Designing a minibinder against a bacterial thioredoxin-dependent peroxiredoxin

Target peroxiredoxin: MSDNNGTQVGARAPDFTLKDGQGAEWRLSDGRGKVTVLLFYPGDETPVCTRQMCSVRDRWGDYSELGAEVVGISTDTVESHRQFAEHHGLPLRLLADVGGRVSKTYNATSWLPNRSARAVFVIDAQGIIRYRKVQPLSLFRPKDEEIIAAIRAAQGDA

Starting 63-residue minibinder: DEGDEVDASHLAEARREFRLYERIYLRKVRRGRLSPEQARQFESFSRRFARYVVRERRRLAAQ

Folding the sequences together gives this model.
């Protein structure tokens, strides 16, 4: 209960910087002016996570038309993310939260040791969390339609 | 379990994933380290998995 006080809907999303699969730094606060989607996931090349990311890939046009920036976050390394993205042709940035610090800050940690939960955060153009779903135990990927609806709502476009 | 289309391979994957969480759950119970919140989380998760298995067995049996 108390662990998610800082990341509830209506809270300002805690800022952070992580490296993507190309080694480039990505900072949340640089995304002011557009909706940002954080997709926390337990791990690269696992079946459910692969299906989730391939679904985002296949729907990339829809996400792009909305003007949202969509990033994946797991505790895997930069190199693992690079390989995962190349293997499946993934167009989104995958951020390396090695050690799980950002996952912990977002209260998005899995029951699996040293792994992120499966979680979705949609953050509006002002940096406010408008949608939050965290699954510390998860067998099913979130649906793209649910995420897309949350993006539209965050844009004031319900 | 938001309406994923499944076949026998998806059921096997779901069972393998469930077993990972179940092993952690059982270890926490055995060591007296299961919080009330964790107990609620696993109970909810376990019910969702049970419903999924029943639904998929019925779907496969009807083929």
């Amino acid at each position: 209960m108390s662990d998610n006080n800082g990341t509830q809907v209506g809270a300002r999303a805690p800022d952070f910087t992580l490296k993507d699969g190309q080694g480039a730094e990505w900072r949340l606060s640089d995304g002011r002016g557009k909706v940002t989607v954080l997709l926390f996931y337990p791990g690269d090349e696992t079946p459910v996570c692969t299906r989730q990311m391939c679904s985002v890939r296949d729907r990339w046009g829809d996400y792009s038309e909305l003007g949202a920036e969509v990033v994946g976050i797991s505790t895997d390394t930069v190199e693992s993310h690079r390989q995962f993205a190349e293997h499946h042709g993934l167009p989104l940035r995958l951020l390396a939260d090695v050690g799980g610090r950002v996952s912990k800050t977002y209260n998005a940690t899995s029951w699996l040791p040293n792994r992120s939960a499966r979680a979705v955060f949609v953050i509006d153009a002002q940096g406010i969390i408008r949608y939050r779903k965290v699954q510390p135990l998860s067998l099913f990927r979130p649906k793209d339609e649910e995420i897309i609806a949350a993006i539209r709502a965050a844009q004031g476009d319900a | 379990d938001e309406g994923d289309e499944v076949d026998a391979s998806h059921l096997a994957e779901a069972r393998r994933e469930f077993r990972l969480y179940e092993r952690i759950y059982l270890r926490k119970v055995r060591r007296g380290r299961l919080s009330p919140e964790q107990a609620r989380q696993f109970e909810s998760f376990s019910r969702r998995f049970a419903r999924y298995v029943v639904r998929e067995r019925r779907r496969l049996a009807a083929q």

The site lies mostly on two target loops, one bearing Trp111 and Leu112, the other running from Pro136 to Lys143 and displaying Leu137, Leu139 and Phe140. A nearby target helix adds Pro47, Val48 and Arg51. The binder meets this largely hydrophobic surface with two helices and an N-terminal loop. All structures and binding effects described here are computed predictions, not measurements.

Each step mutates the current lead, meaning the best design so far. Mutations are always in the binder, and they carry forward only when a variant becomes the lead.

1. E17L replaces a helix 1 glutamate that rests against the target's Leu139. The mutation is predicted to be harmless but brings no gain, so the starting design stays. Leu17 keeps that contact, and binder Leu20 settles against target Leu112. The glutamate's methylene groups may already supply the packing available here.

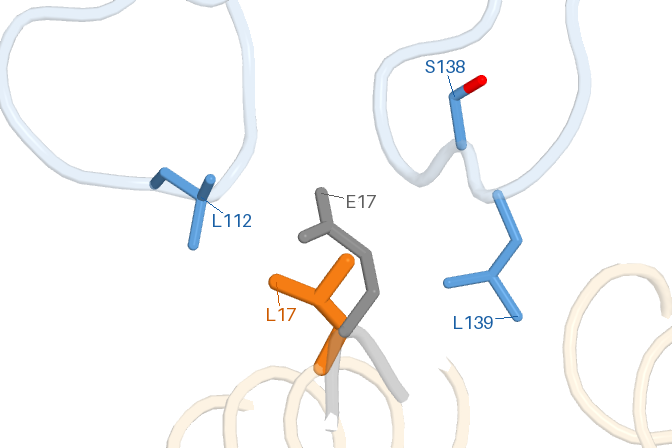
E17L near target Leu112, Ser138 and Leu139, with the old side chain gray, the new one orange and the target's residues blue. Here and below, any dashes link polar atoms that lie close in one sampled model; some don't hold up in repeat predictions, and the text doesn't count them.

2. L20G removes a helix 1 side chain that grazes target Leu112, while Q41L replaces a helix 2 glutamine hydrogen-bonded to target Trp111. The variant ranks lower. Gly20 has no lasting contact, and Leu41 only brushes Trp111 and Leu137 on the target. Either the missing hydrogen bond or glycine's tendency to loosen a helix could be responsible.

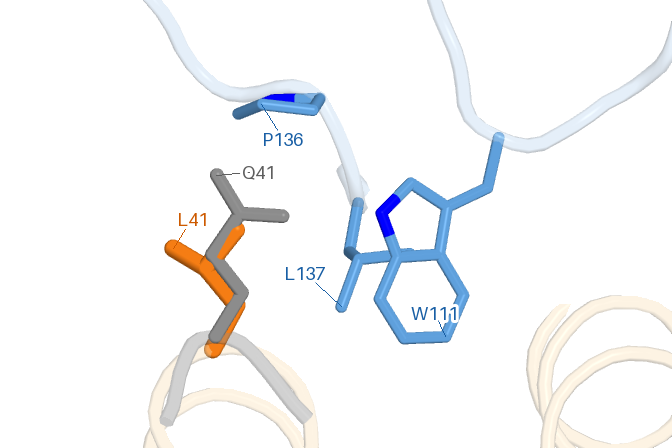
Q41L beside target Trp111, Pro136 and Leu137.

3. I24L, K28R and F49L arrive together. On helix 1, Ile24 touches target Trp111 and Leu112 and Lys28 lies against Trp111; on helix 2, Phe49 meets target Leu139. The result is a large predicted loss. The variant cannot be placed reliably on the target, so there are no contacts to show which mutation matters.

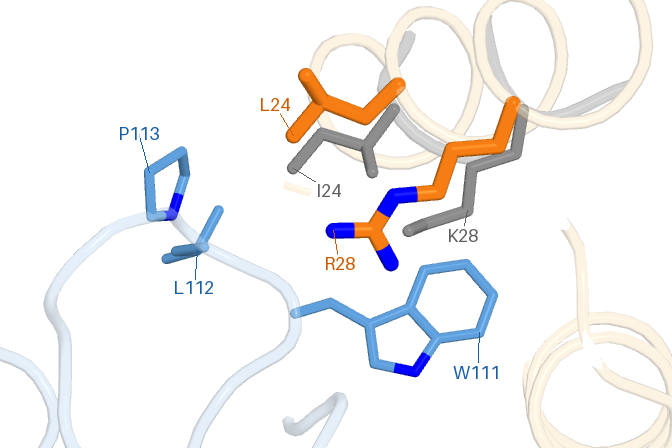
I24L and K28R, overlaid on the current lead's pose, near target Trp111, Leu112 and Pro113.

4. Q38L and Y52V alter opposite ends of helix 2, where Gln38 contacts target Trp111 and Tyr52 contacts target Phe140. This design is expected to be a weaker binder. Both new residues keep those partners, but binder Glu17 comes away from target Leu139. Valine may cover Phe140 less well than an aromatic ring does, though neither mutation is tested alone.

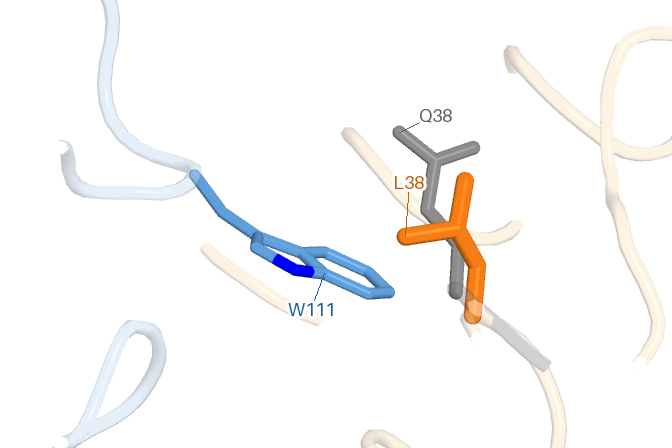
Q38L next to target Trp111.

5. E17Q removes the charge from a residue touching target Leu139. With it, Y21V replaces a helix 1 tyrosine that contacts target Trp111, Leu112 and Leu137 and hydrogen-bonds to the backbone of Ser138. The pair ranks far lower, with no trustworthy bound arrangement. Since position 17 tolerates leucine, suspicion falls on valine, which is probably too short to bridge the two target loops.

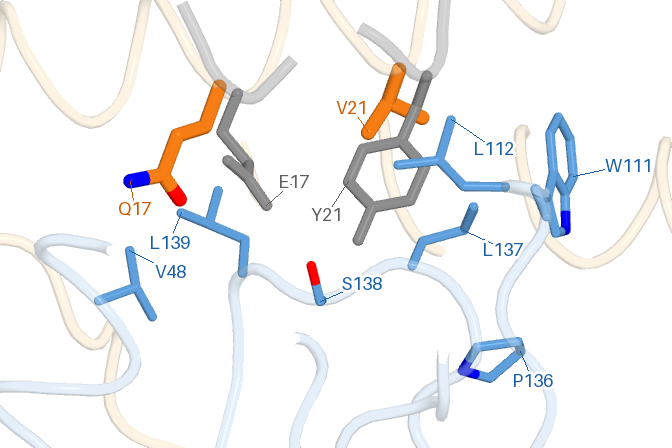
Y21V and E17Q among target Trp111, Leu112, Leu137, Ser138 and Leu139.

6. E17M, Q41W and F45Q change the contact with target Leu139, the hydrogen bond to target Trp111, and a helix 2 ring lying across target Leu137, Ser138 and Leu139. Together they are predicted to be very harmful, and the binder's position becomes uncertain. A polar amide facing leucines and a bulky ring at position 41 are both plausible causes.

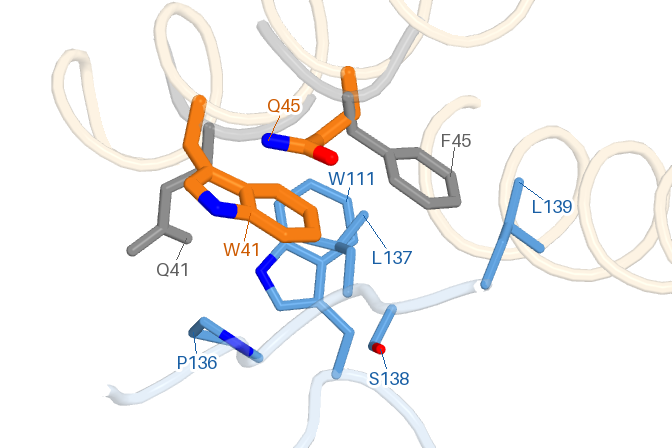
Q41W and F45Q, superimposed on the current lead's pose, with target Trp111, Leu137, Ser138 and Leu139.

7. E13W, I24L and Y25W all fall on helix 1. Glu13 touches target Pro47 and forms a salt bridge with Arg51, Ile24 meets target Trp111 and Leu112, and Tyr25 also leans on Trp111. A large predicted loss follows, without a dependable model of the complex. Lost charge pairing or crowding may contribute. I24L also appears in step 3, but is never isolated.

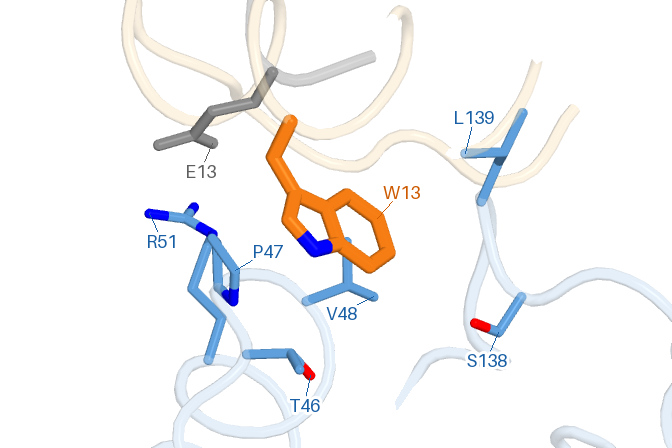
E13W near target Pro47, Val48 and Arg51.

8. D1Y and L34Y change loop residues, Asp1 having no regular partner and Leu34 just reaching target Trp111, while Q41R replaces the glutamine hydrogen-bonded to that tryptophan. The variant ranks far below the current lead, and how it would dock is unclear. As in steps 2 and 6, Gln41 is lost alongside other changes, so its importance is only suggested.

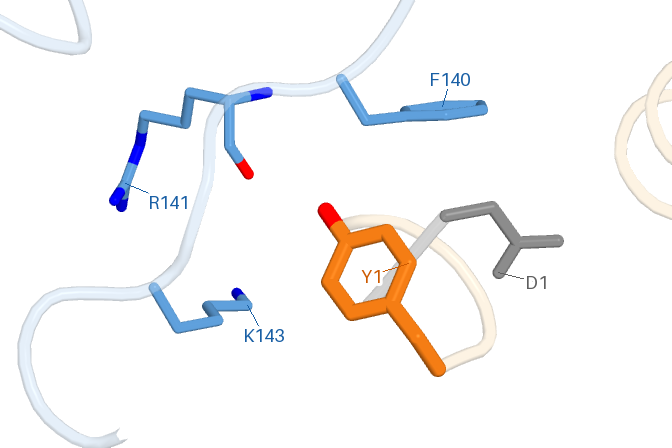
D1Y, laid onto the current lead's pose, beside target Phe140, Arg141 and Lys143.

9. E2D, E13A and E17L replace three glutamates. Glu2 makes a backbone hydrogen bond to target Lys143, Glu13 engages target Pro47 and Arg51, and Glu17 touches target Leu139. A much weaker binder is expected, and no reliable placement emerges. E17L alone is neutral, which points toward the other mutations or the combination; alanine, for one, cannot pair with Arg51.

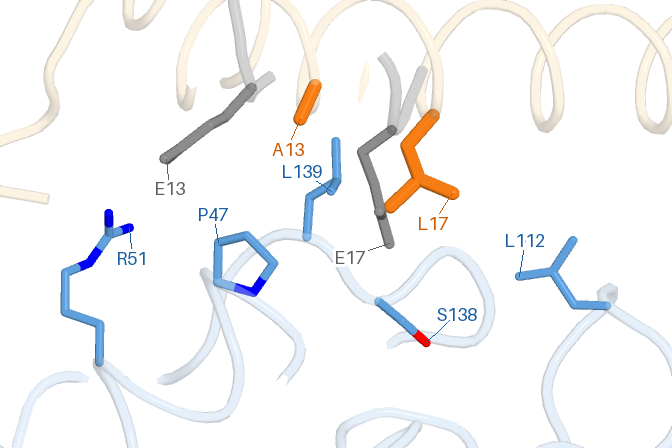
E17L and E13A with target Pro47, Arg51 and Leu139.

10. G3Q, Y21I and Q41D affect a loop glycine skimming target Lys143, the tyrosine spanning both target loops, and the glutamine bonded to target Trp111. The predicted loss is large, leaving the binding geometry unresolved. Like valine in step 5, isoleucine lacks tyrosine's reach and hydroxyl, although the accompanying mutations could matter as much.

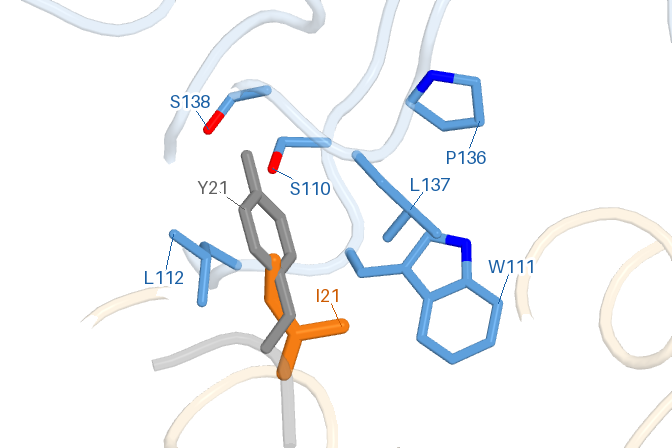
Y21I amid target Trp111, Leu112, Leu137 and Ser138.

11. K28R, on its own, swaps the helix 1 lysine lying against target Trp111. It ranks higher and becomes the current lead. Arg28 keeps the same partner, and its flat guanidinium group may cover the indole ring better than lysine's amine does. The loss in step 3 therefore probably involves I24L or F49L.

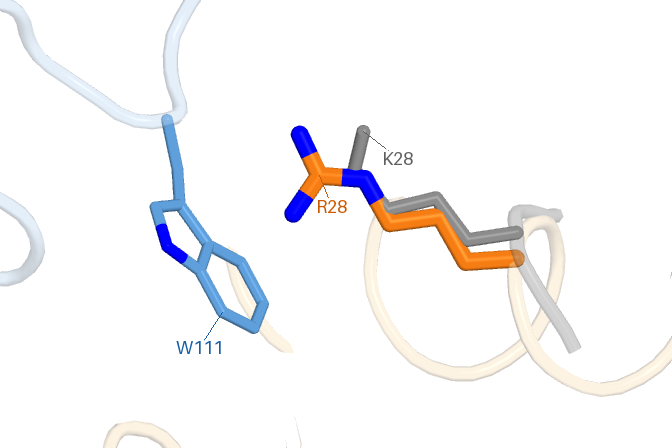
K28R alongside target Trp111.

12. G3D adds a charge where the binder skims target Lys143, E13D shortens the glutamate engaging target Pro47 and Arg51, and F42I replaces a helix 2 ring touching target Trp111. This set is predicted to be very harmful. No credible complex results, so poorer reach toward Arg51 and lost aromatic packing remain conjectures.

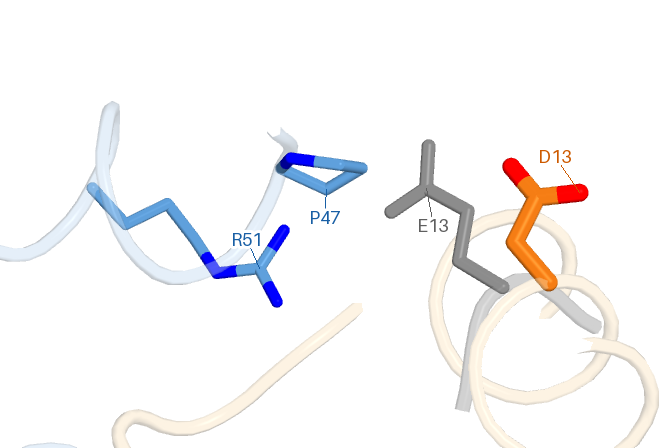
E13D, overlaid on the current lead's pose, near target Pro47 and Arg51.

13. D1G, Y21H and R28H replace an aspartate now grazing target Phe140 and Lys143, the bridging tyrosine, and the arginine on target Trp111. The design ranks far lower. His21 still touches target Leu112 and Leu137 but loses Trp111 and the hydrogen bond to Ser138, while Gly1 and His28 have no persistent partners. Both histidines thus give up Trp111, a likely source of the loss.

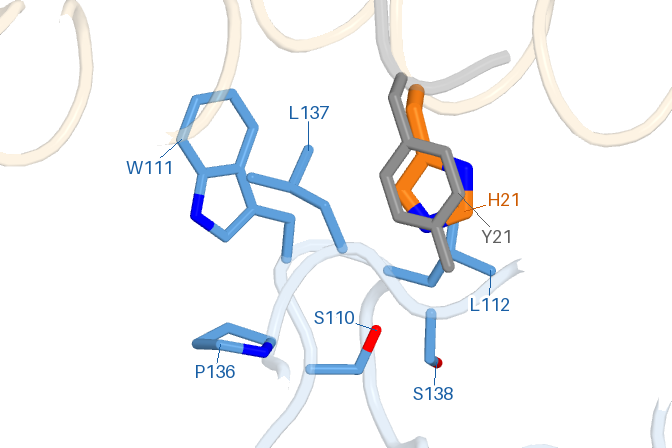
Y21H with target Trp111, Leu112, Leu137 and Ser138.

14. V6A changes a loop residue with no stable contact, H10Y a helix 1 histidine against target Arg51, and F42W the phenylalanine on target Trp111. The combination gives a predicted gain, and all three join Arg28 in the current lead. Tyr10 spreads over target Pro47, Val48 and Arg51, Ala6 brushes Arg51, and Trp42 stays on Trp111. Binder Glu5 also gains a backbone hydrogen bond to Arg51. Broader coverage of the target helix may explain the gain, but so may the larger ring at position 42.

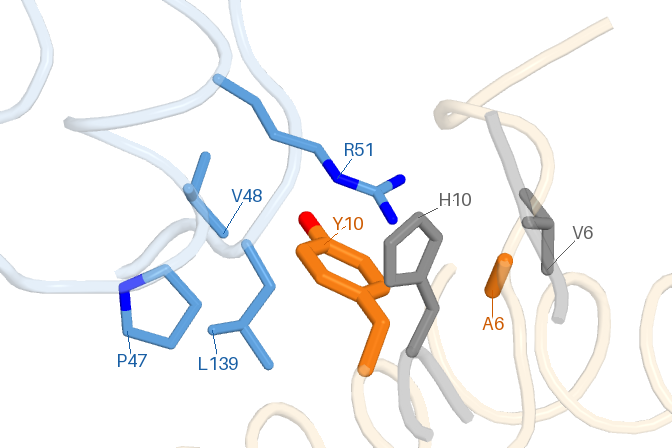
H10Y and V6A beside target Pro47, Val48 and Arg51.

15. A14W puts a large ring on helix 1 where alanine only just reaches target Leu139. The mutation is predicted to be harmful and is set aside. Trp14 contacts target Val48 and Leu139, and binder Trp42 picks up target Leu137. However, binder Asp4 loses a salt bridge to target Arg141, and binder Glu5 loses its bond to target Arg51. The added packing apparently fails to repay those polar contacts.

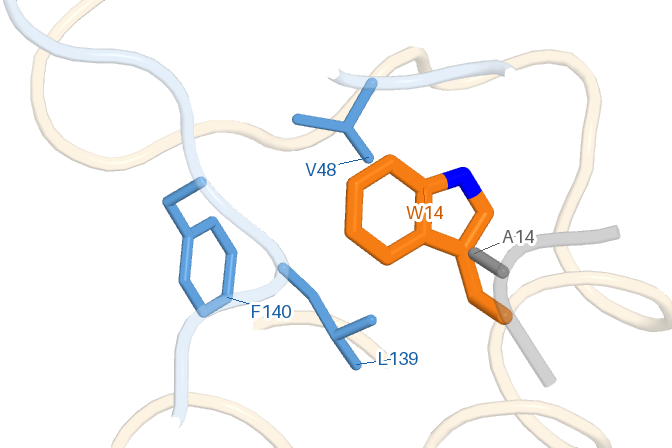
A14W near target Val48, Leu139 and Phe140.

16. A14W is now paired with F49V, changing both the alanine near target Leu139 and the helix 2 phenylalanine resting on it. The variant is expected to be a stronger binder and becomes the current lead. Trp14 hydrogen-bonds to the backbone of Leu139 and lies against both that residue and target Phe140, which Val49 also touches. Binder Glu17 gains target Pro47, and binder Phe18 and Tyr21 gain Leu139. Comparison with step 15 shows F49V helping when Trp14 is present, probably by making room for the indole. Its effect alone is untested.

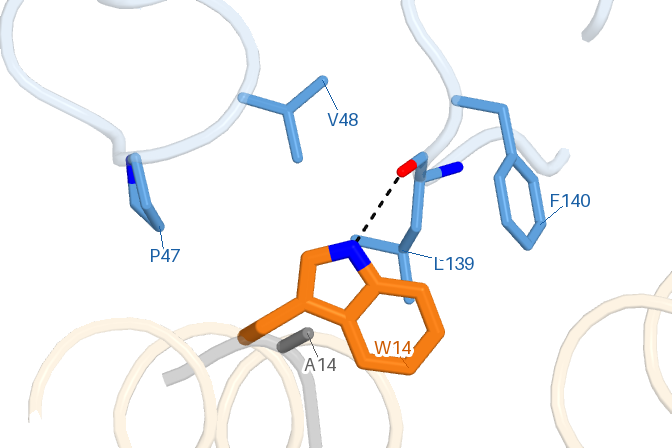
A14W among target Pro47, Val48, Leu139 and Phe140.

17. D4Q neutralizes a loop aspartate that sits against target Arg51 and Arg141 and forms a salt bridge with the latter. It ranks lower. Gln4 retains only a glancing contact with Arg141, suggesting that negative charge holds this part of the binder against the arginines.

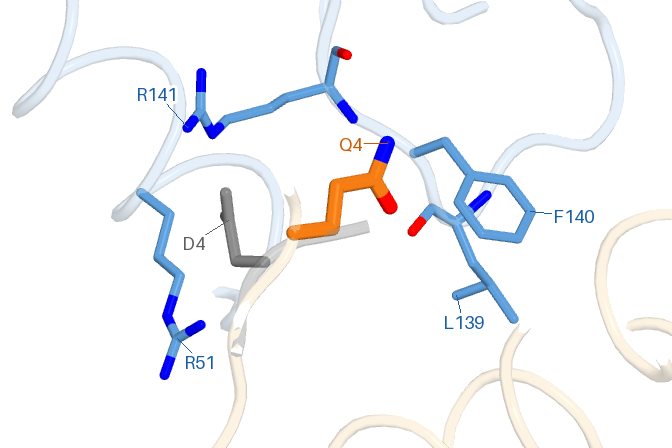
D4Q with target Arg51, Phe140 and Arg141.

18. E5Q changes the loop residue with a backbone hydrogen bond to target Arg51, and R28M replaces the arginine on target Trp111. The ranking is essentially unchanged, so the current lead stays. Gln5 preserves the bond, Met28 still lies on Trp111, and binder Tyr25 regains contact with that ring. A long neutral side chain may serve at position 28, unless the two mutations offset each other.

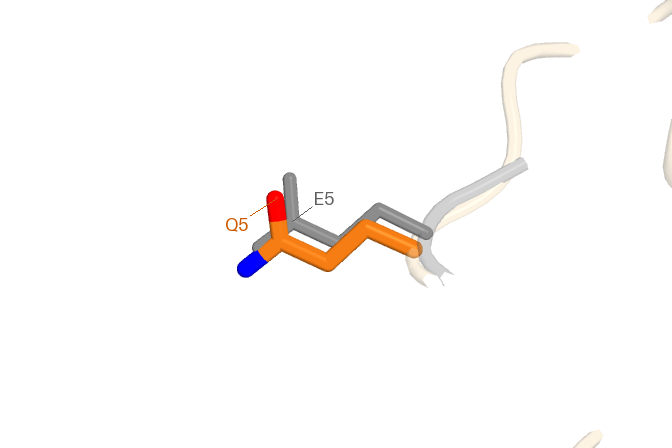
E5Q, with no target residue near enough to be drawn.

The best design overall comes from step 16 and carries V6A, H10Y, A14W, K28R, F42W and F49V. It ranks far higher than the start, and its interface is predicted with confidence.

Final sequence: DEGDEADASYLAEWRREFRLYERIYLRRVRRGRLSPEQARQWESFSRRVARYVVRERRRLAAQ

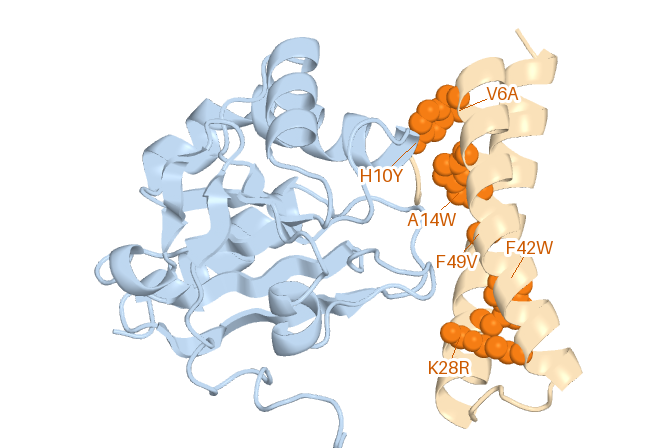
The whole final complex, with the target pale blue, the binder pale orange and the side chains that differ from the start as orange spheres.

The predictions favor a binder that surrounds the target's Trp111. On the binder, this means isoleucine at 24, a long side chain such as arginine at 28, glutamine at 38, a hydrogen-bonding glutamine at 41 and an aromatic ring at 42. Binder Tyr21 links that patch to the other target loop, where binder Phe45 covers Leu137 through Leu139. Around target Leu139 and Phe140, the favored arrangement is a large Trp14 paired with a small Val49, with binder Phe18, Arg48 and Tyr52 alongside; Arg48 also hydrogen-bonds to target Gln135.

At the target's Pro47, Arg51 and Arg141, the predictions favor tyrosine at binder position 10 and a negative charge at 4. Glu13 is worth retaining, although its final contact is with target Pro47 and no longer Arg51, while position 17 accepts leucine in the starting design.

The clearest things to avoid are neutralizing binder Asp4 and adding Trp14 while Phe49 remains, since single mutations isolate both predicted losses. Every variant that replaces binder Glu13, Tyr21, Ile24, Gln41 or Phe45 also ranks lower, but always with other mutations present, so those warnings are less certain.